# Mutating a nanobody against an acyl carrier protein

The target is an acyl carrier protein from Saccharomonospora.

Target sequence: MTTFGLEDLKRLLTSDSNTGDGSEITESSLTDEFTELGYDSLALLELVSKVEREFGIKLPDDALENMLTPKSTVDYISARIAEKEENRT

Starting nanobody, numbered sequentially along the chain: QVQLVESGGGSVQPGESLRLSCQASGRGASIASMAWYRQAPGKQRELVARILKDGSIKYGDSAWGRFTISRDNTRNTVYLQMTSLNVEDTAVYYCNGVFLFRGLPPTLERYWGRGTQVTVSS

Here is the predicted structure of the unmutated complex.
């Protein structure tokens, strides 16, 4: 069984050159916008690519508009993964 | 490219209500969030309320219990219903929006309106 949570989000946002290595994302910042946490659109697009590869799902072209905060991102991606597993069974 | 137009500001007495409106427009962009910020003289700009595409809402400390954000998706319009106004609510209120532009690559961009003045005085 495959799920997506806050720890997965923090892990996938990490990169060699970033200054937001997941330390800014906590339970108290879940509703803060990613731009306030130091992540730009490129970081979010890389996240999309990593999620698609690791979880074997395809996110729509407009995924970023549902991914403005850590909480909305976890909720959105979790729902997409759940939809994929339901459709396979 | 994107325009945010605020309306509904004005002068009122303490205890009265106001409803602010902000209409968003722009070609090739979709709305990811809409929000109200305010700035009183000599103070930093602060979040009043934000509504995300999925409908989730965040209120700033100053708005708690007195202000309500809502939206009309058919008009791309966000509202701020302000009740029980007091003199500390005197400020310029700014509409803010985050928009997704579908290009290569797609981008999220933040826009600000020009603001609308709210004055509460007895």
């Amino acid at each position: 069984m495959t799920t997506f949570g806050l720890e997965d989000l923090k892990r996938l946002l990490t990169s060699d050159s970033n200054t937001g290595d997941g330390s800014e994302i906590t339970e108290s910042s879940l509703t803060d916008e990613f731009t306030e946490l130091g992540y730009d659109s490129l970081a979010l697009l890389e996240l999309v690519s990593k999620v698609e590869r690791e979880f074997g799902i395809k996110l729509p072209d407009d995924a970023l508009e549902n991914m403005l905060t850590p909480k909305s991102t976890v909720d959105y991606i979790s729902a997409r993964i759940a939809e994929k597993e339901e459709n396979r069974t | 490219q994107v325009q945010l137009v605020e309306s509904g500001g004005g002068s009122v007495q303490p205890g009265e209500s106001l409803r602010l409106s902000c209409q968003a427009s722009g070609r090739g962009a979709s709305i990811a969030s809409m929000a109200w910020y305010r700035q009183a003289p000599g103070k930093q700009r602060e979040l009043v309320a934000r509504i995300l595409k999925d409908g989730s809402i965040k209120y700033g400390d100053s708005a708690w219990g007195r202000f309500t954000i809502s939206r009309d998706n058919t008009r791309n319009t966000v509202y701020l219903q302000m009740t029980s106004l007091n003199v500390e609510d005197t400020a310029v209120y700014y509409c803010n929006g985050v928009f997704l532009f579908r290009g290569l690559p797609p981008t999220l961009e933040r826009y600000w309106g020009r603001g609308t003045q709210v004055t509460v005085s007895s």

Every structure and binding outcome described here comes from computation, not experiment.

1. In this model, Ile31Pro, Pro105Arg and Arg110Asp together appear to leave the nanobody worse at binding than the starting design, the initial reference. In CDR3, Arg110 forms a salt bridge with target Glu33 and a hydrogen bond with target Thr35. Aspartate keeps neither and brings negative charge toward an acidic surface. Arg105 lies against target Leu45 as proline did, and CDR1 position 31 makes no lasting contact either way. Elsewhere, some contacts with target Glu65 and Asp62 disappear. The charge reversal is a plausible cause, but it is not isolated here.

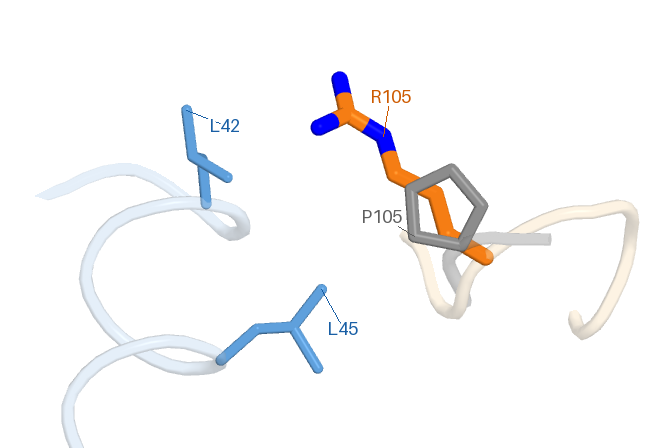
Pro105Arg near target Leu42 and Leu45, with the old side chain gray, the new one orange and target residues blue. Here and below, any dashes link polar atoms that lie close in one sampled model; the description keeps to bonds found in a majority of the models.

2. In terms of predicted binding, Ser33Gly is an improvement over the reference. This CDR1 serine only grazes target Glu33 and Leu68, and glycine keeps just the faint contact with Leu68. No new interaction explains the gain, though the hydroxyl may have been poorly accommodated at this spot. This variant becomes the reference.

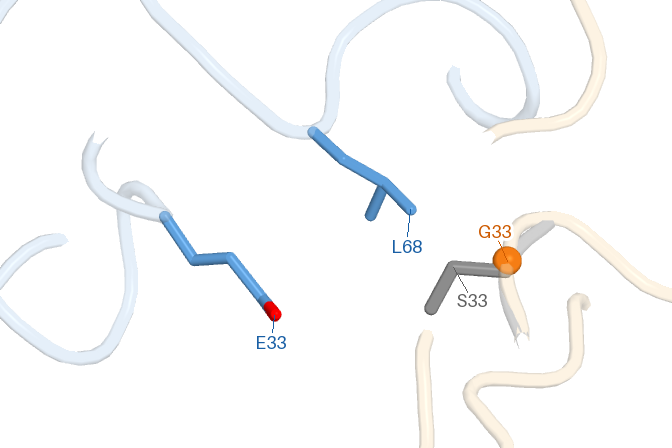
Ser33Gly with target Glu33 and Leu68.

3. With Ser30Ala, Lys58Leu and Pro106Glu, the modelled complex seems far more loosely bound, and the nanobody has no reliable placement. In the reference, CDR1 Ser30 hydrogen-bonds to target Glu65, CDR2 Lys58 engages target Thr31 and Asp32, and CDR3 Pro106 rests on target Leu45. The mutations remove polar partners and put a charge beside a hydrophobic residue. Any of these could contribute, and none is kept.

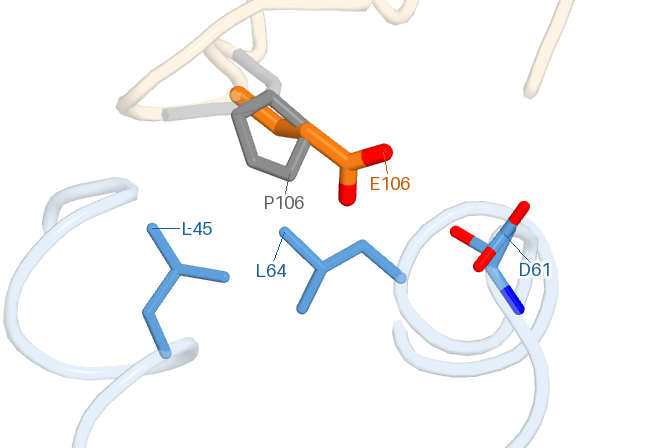
Pro106Glu with target Leu45, Asp61 and Leu64.

4. Carrying Leu52Asn, Lys53Ile and Leu108Arg, the nanobody is predicted to bind much less readily. Its position becomes too uncertain to read new contacts. In the reference, CDR2 Leu52 and CDR3 Leu108 both meet target Leu68, Leu108 also reaches target Leu64, and CDR2 Lys53 pairs with target Glu65. Making the hydrophobic residues polar and the charged one hydrophobic probably mismatches both kinds of surface. The reference stands.

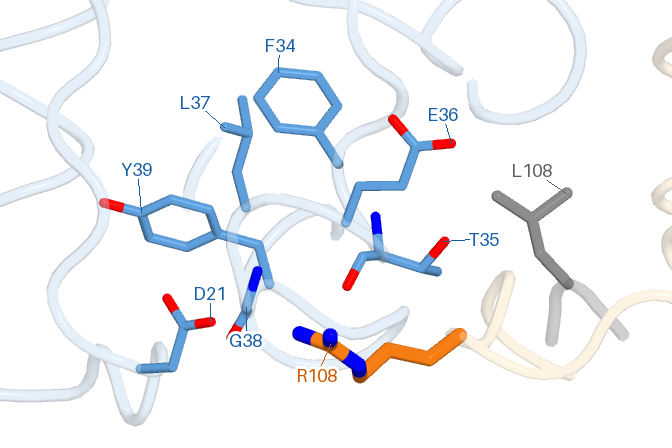
Leu108Arg, overlaid on the reference pose, with target Asp21 and the stretch from Phe34 to Tyr39.

5. In this model, Gly33Ala with Leu108Ile appears to weaken binding. Alanine brushes target Leu68 just as glycine does. Ile108 still contacts target Leu64 and Leu68, but the backbone hydrogen bond from this position to target Ser41 is gone. Nanobody Leu52 and Pro105 also lose their packing against target Leu68 and Leu45, respectively, which suggests that the loops sit differently. The pair is discarded.

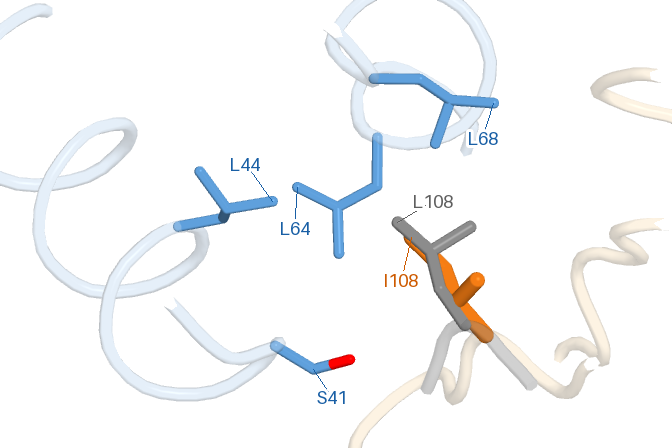
Leu108Ile with target Ser41, Leu44, Leu64 and Leu68.

6. For predicted binding, the CDR3 combination Leu100Ile, Pro106Leu and Leu108Met is a large step backward. Ile100 keeps target Glu65 but loses Asp62. Leu106 only skims target Leu45 and its surroundings, and nanobody Pro105 loses Leu45 too. Met108 lies against target Leu44, giving up Leu64, Leu68 and the bond to Ser41. All the new side chains are hydrophobic, so this surface seems to require a particular shape as well. The reference is unchanged.

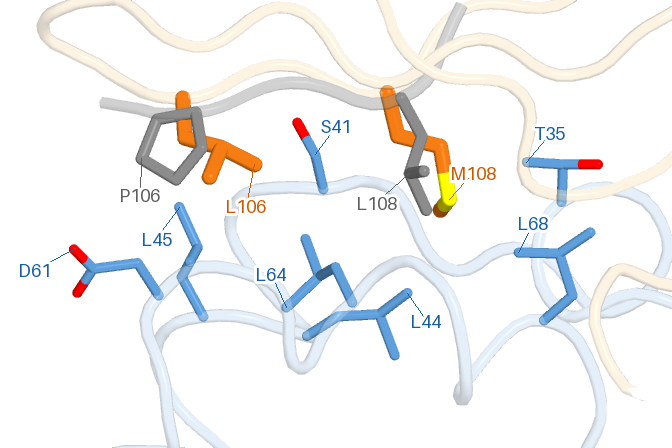
Leu108Met and Pro106Leu with target Thr35, Ser41, Leu44, Leu45, Asp61, Leu64 and Leu68.

7. With Arg110Gln, the complex seems more loosely bound in the model. The salt bridge to target Glu33 and the hydrogen bond to target Thr35 fade to glancing contacts. Glutamine is polar, but shorter and uncharged, so arginine's reach and positive charge probably matter here. That also fits the loss with aspartate in variant 1. Arg110 stays.

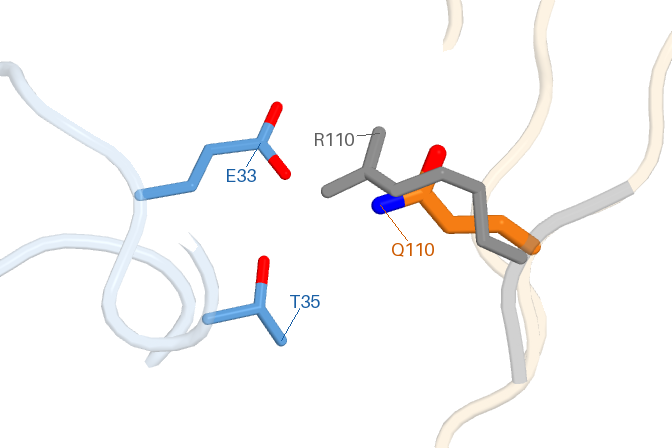
Arg110Gln with target Glu33 and Thr35.

8. Given Lys58Arg, the nanobody is expected to bind about as before. Arginine preserves the salt bridge with target Asp32 and the hydrogen bond with target Thr31, and it adds packing and a bond to the Thr31 backbone. These extras bring no clear benefit, perhaps because lysine already supplies the charge that counts. The reference keeps lysine.

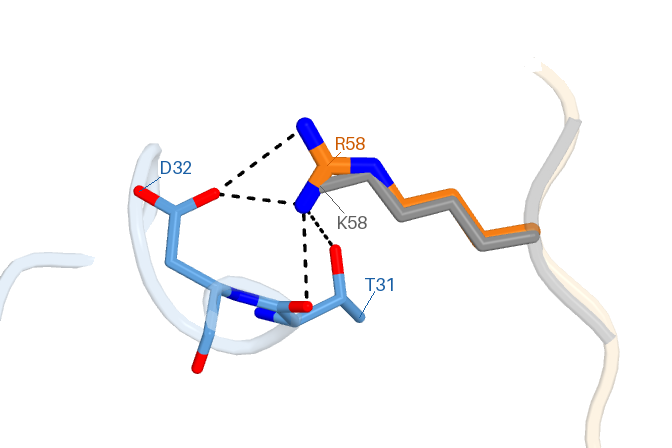
Lys58Arg with target Thr31 and Asp32.

9. In this model, Lys58Val appears to make the nanobody a poorer binder. Valine sits against target Thr31 but can neither hydrogen-bond to it nor pair with target Asp32. A new hydrogen bond from nanobody Tyr37 to target Glu36 does not make up the difference. Taken with variant 8, this suggests that position 58 needs a long, basic side chain, and valine is dropped.

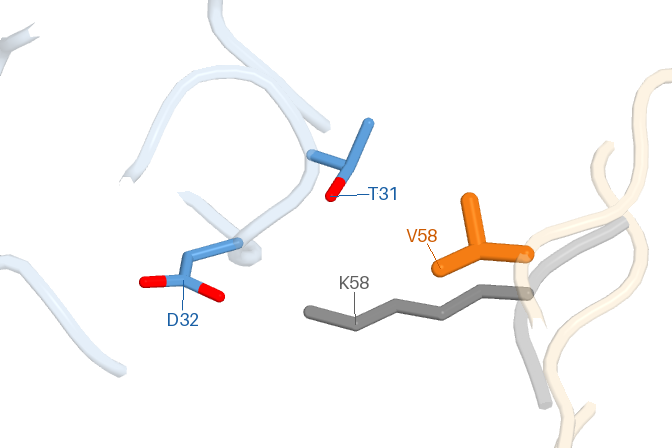
Lys58Val with target Thr31 and Asp32.

10. In predicted binding, Gly33Ala alone is neither a gain nor a loss. Both residues make only marginal contact with target Leu68. A methyl group evidently fits, so the gain in variant 2 more likely came from removing the hydroxyl than from glycine's flexibility. The result also points to Leu108Ile as the liability in variant 5. Glycine remains.

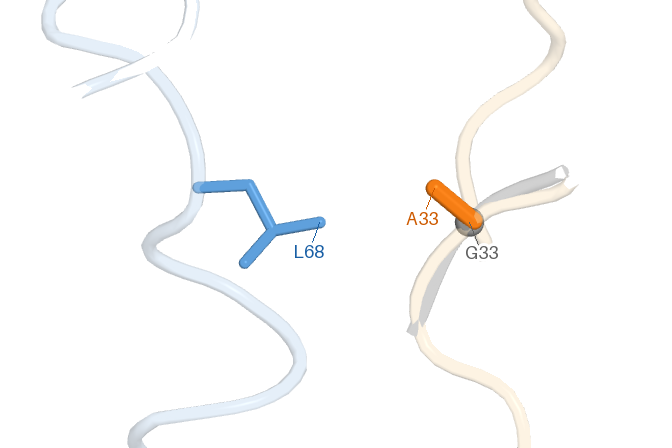
Gly33Ala with target Leu68.

11. With Pro106Asn and Leu108Gln, the computed complex seems much looser, and no dependable pose emerges. The original CDR3 residues cover target Leu45, Leu64 and Leu68. Amide side chains need hydrogen-bond partners that leucine side chains cannot offer, which may explain the loss, although the effects of the two mutations cannot be separated. Neither is carried forward.

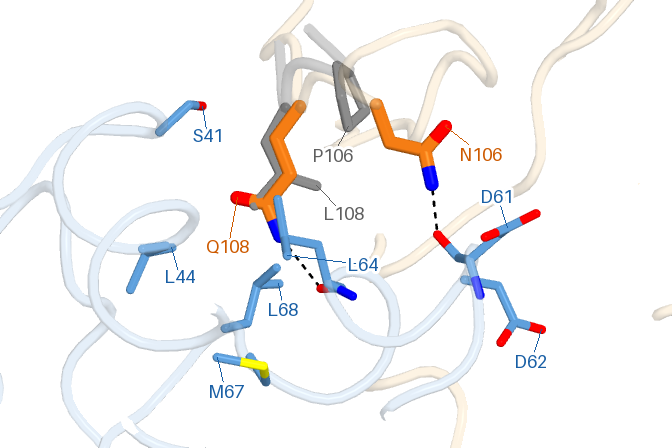
Leu108Gln and Pro106Asn with target Ser41, Leu44, Asp61, Asp62, Leu64, Met67 and Leu68.

12. Bearing Leu108Ile alone, the nanobody is predicted to bind far less readily. Isoleucine retains the backbone bond to target Ser41 and the contacts with Leu64 and Leu68, so the local picture does not explain the drop. Farther away, nanobody Arg50 loses its salt bridge to target Glu33 and Pro105 leaves target Leu45, while Arg102 gains packing against target Asp62. Branching closer to the backbone may shift the loop and the way the nanobody docks. Leucine stays.

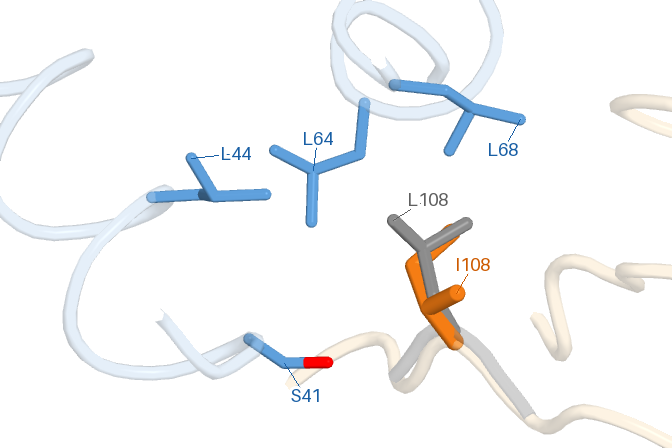
Leu108Ile with target Ser41, Leu44, Leu64 and Leu68.

13. In this model, Lys53Arg appears to leave binding no better or worse. Either CDR2 side chain lies along target Glu65 and forms a salt bridge with it, so either basic residue seems to suit this helix. Nanobody Arg50 loses its salt bridge to target Glu33 here too, which suggests that this loss alone does not account for variant 12. The reference is retained.

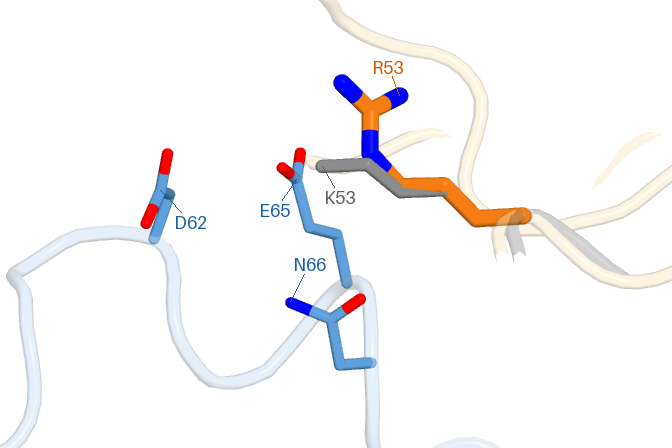
Lys53Arg with target Asp62, Glu65 and Asn66.

14. In terms of predicted binding, Ile31Ala with Thr107Ser is a step forward. CDR1 position 31 has no persistent target contact before or after, and CDR3 position 107 only brushes target Ser41 in both cases. The contacts do not explain the gain. Smaller side chains might help the loops settle, but neither mutation can be credited separately. Both enter the reference.

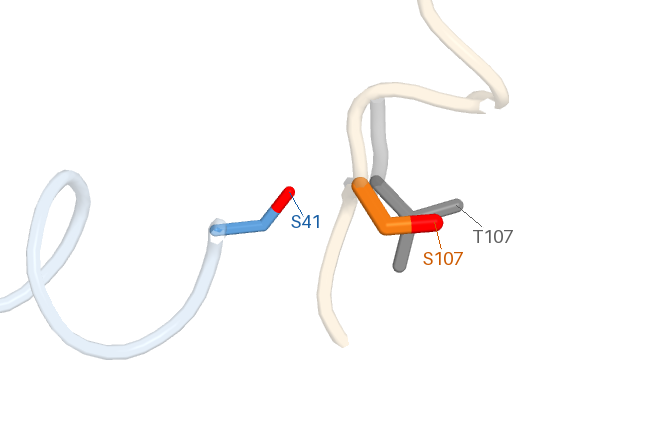
Thr107Ser with target Ser41.

15. With Gly28Ile, Ser30His and Phe101Asp, the modelled complex seems more tightly bound. CDR1 Ser30 by now only grazes target Glu65, and histidine does the same. Position 28 in CDR1 and position 101 in CDR3 have no stable target contact with either residue. Any benefit is therefore probably indirect, perhaps through loop conformation, and belongs to the set as a whole. This variant becomes the reference.

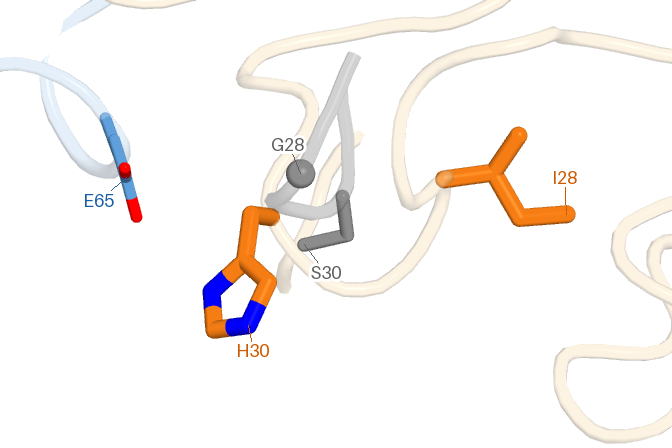
Ser30His and Gly28Ile with target Glu65.

16. Carrying Lys58Arg, Pro106Leu and Ser107Arg, the nanobody is expected to bind much as before. Arg58 again keeps target Thr31 and Asp32 and adds a bond to the Thr31 backbone. Leu106 takes over proline's contact with target Leu45, and Arg107, like serine, hardly meets target Ser41. Position 106 thus seems able to accept another hydrophobic residue, at least in this combination. The reference does not change.

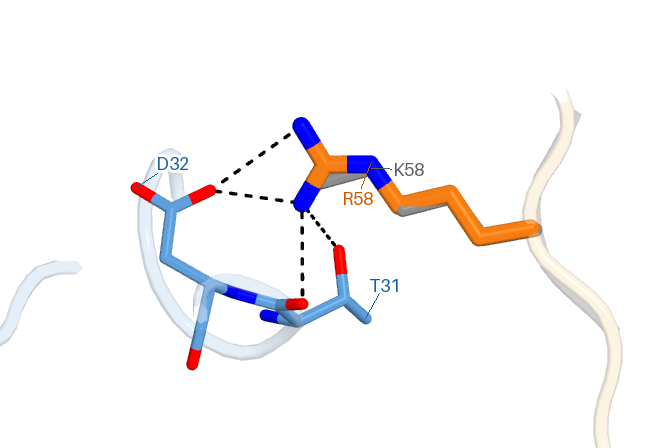
Lys58Arg with target Thr31 and Asp32.

17. In this model, Arg50Met with Leu52Ser appears to leave the nanobody much worse at binding, with no trustworthy pose. In the reference, Arg50 hydrogen-bonds to the backbone of target Thr31 and pairs with Glu33, while Leu52 covers target Leu68. Methionine lacks the charge and the donor groups, and serine is small and polar. CDR2 probably loses its hold on both sites, and the pair is set aside.

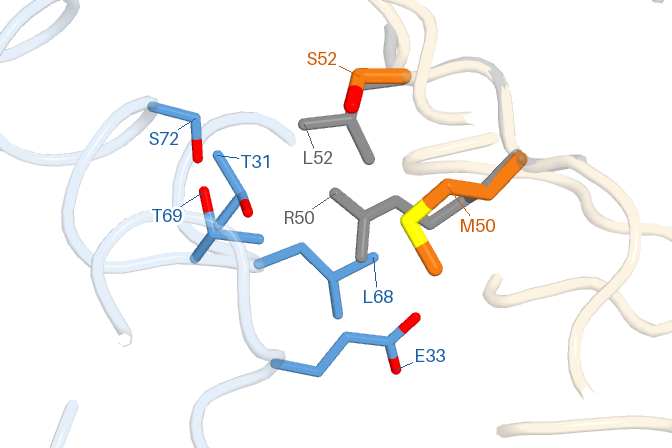
Arg50Met and Leu52Ser, overlaid on the reference pose, with target Thr31, Glu33, Leu68, Thr69 and Ser72.

18. For predicted binding, Ala32Thr, Leu52Lys and Ser107Ala together are a major setback, and the nanobody cannot be placed with confidence. In the reference, CDR1 Ala32 fits against target Glu65 and Leu68, with nanobody Leu52 also on Leu68. Threonine may crowd this spot, and lysine brings a charge to a hydrophobic contact. Ser107 has little contact to lose. Every variant replacing Leu52 fares badly, though none changes it alone. These mutations are not kept.

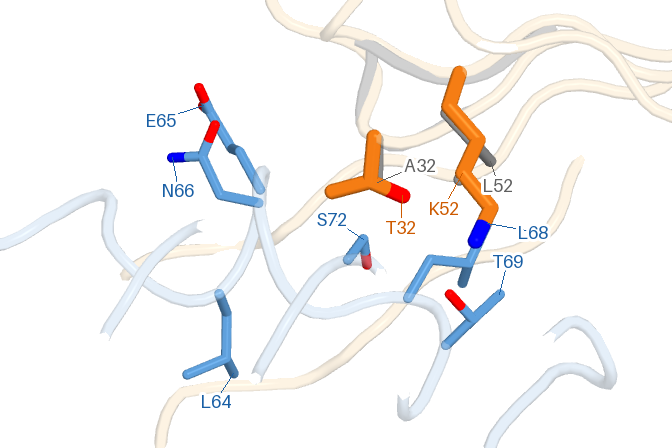
Ala32Thr and Leu52Lys, overlaid on the reference pose, with target Leu64, Glu65, Asn66, Leu68, Thr69 and Ser72.

The best design overall is variant 15, which carries Gly28Ile, Ser30His, Ile31Ala, Ser33Gly, Phe101Asp and Thr107Ser. It is predicted to bind far better than the starting nanobody, with a confidently modelled interface.

Final sequence: QVQLVESGGGSVQPGESLRLSCQASGRIAHAAGMAWYRQAPGKQRELVARILKDGSIKYGDSAWGRFTISRDNTRNTVYLQMTSLNVEDTAVYYCNGVFLDRGLPPSLERYWGRGTQVTVSS

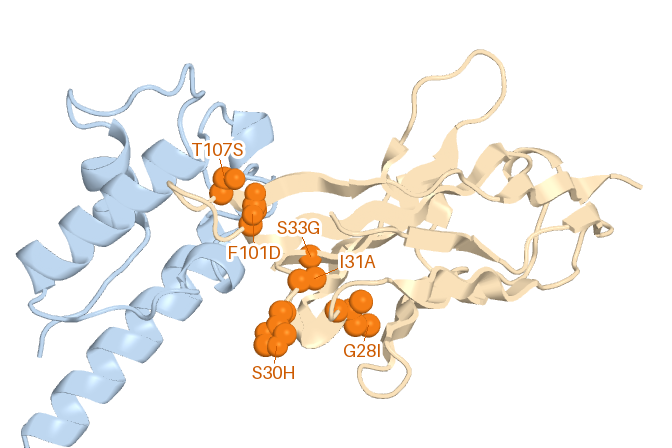
The whole final complex, with the target pale blue, the nanobody pale orange and the side chains that differ from the start as orange spheres.

Against this target, the predictions favor well-fitted hydrophobic residues on its leucines and positive charges on the acidic residues around them. Nanobody Ala32, Leu52 and Val98 cover target Leu68, Leu100 and Leu108 meet target Leu64, and Pro106 rests on target Leu45. Position 108, whose backbone also bonds to target Ser41, looks especially sensitive to shape, since even isoleucine is costly. Among the charged contacts, nanobody Arg50 and Arg110 pair with target Glu33, while lysine or arginine serves at position 53 for target Glu65 and at position 58 for target Asp32. Nanobody Asp54 remains near the like-charged target Asp75, an untested mismatch.

The predictions argue against removing the charge at nanobody positions 58 and 110 and, from combined mutations only, against polar residues at 52, 106 and 108. They favor glycine or alanine at position 33. The modelled gains all come from positions with little or no target contact, so the favored approach is to preserve the main contacts and vary the loop residues beside them.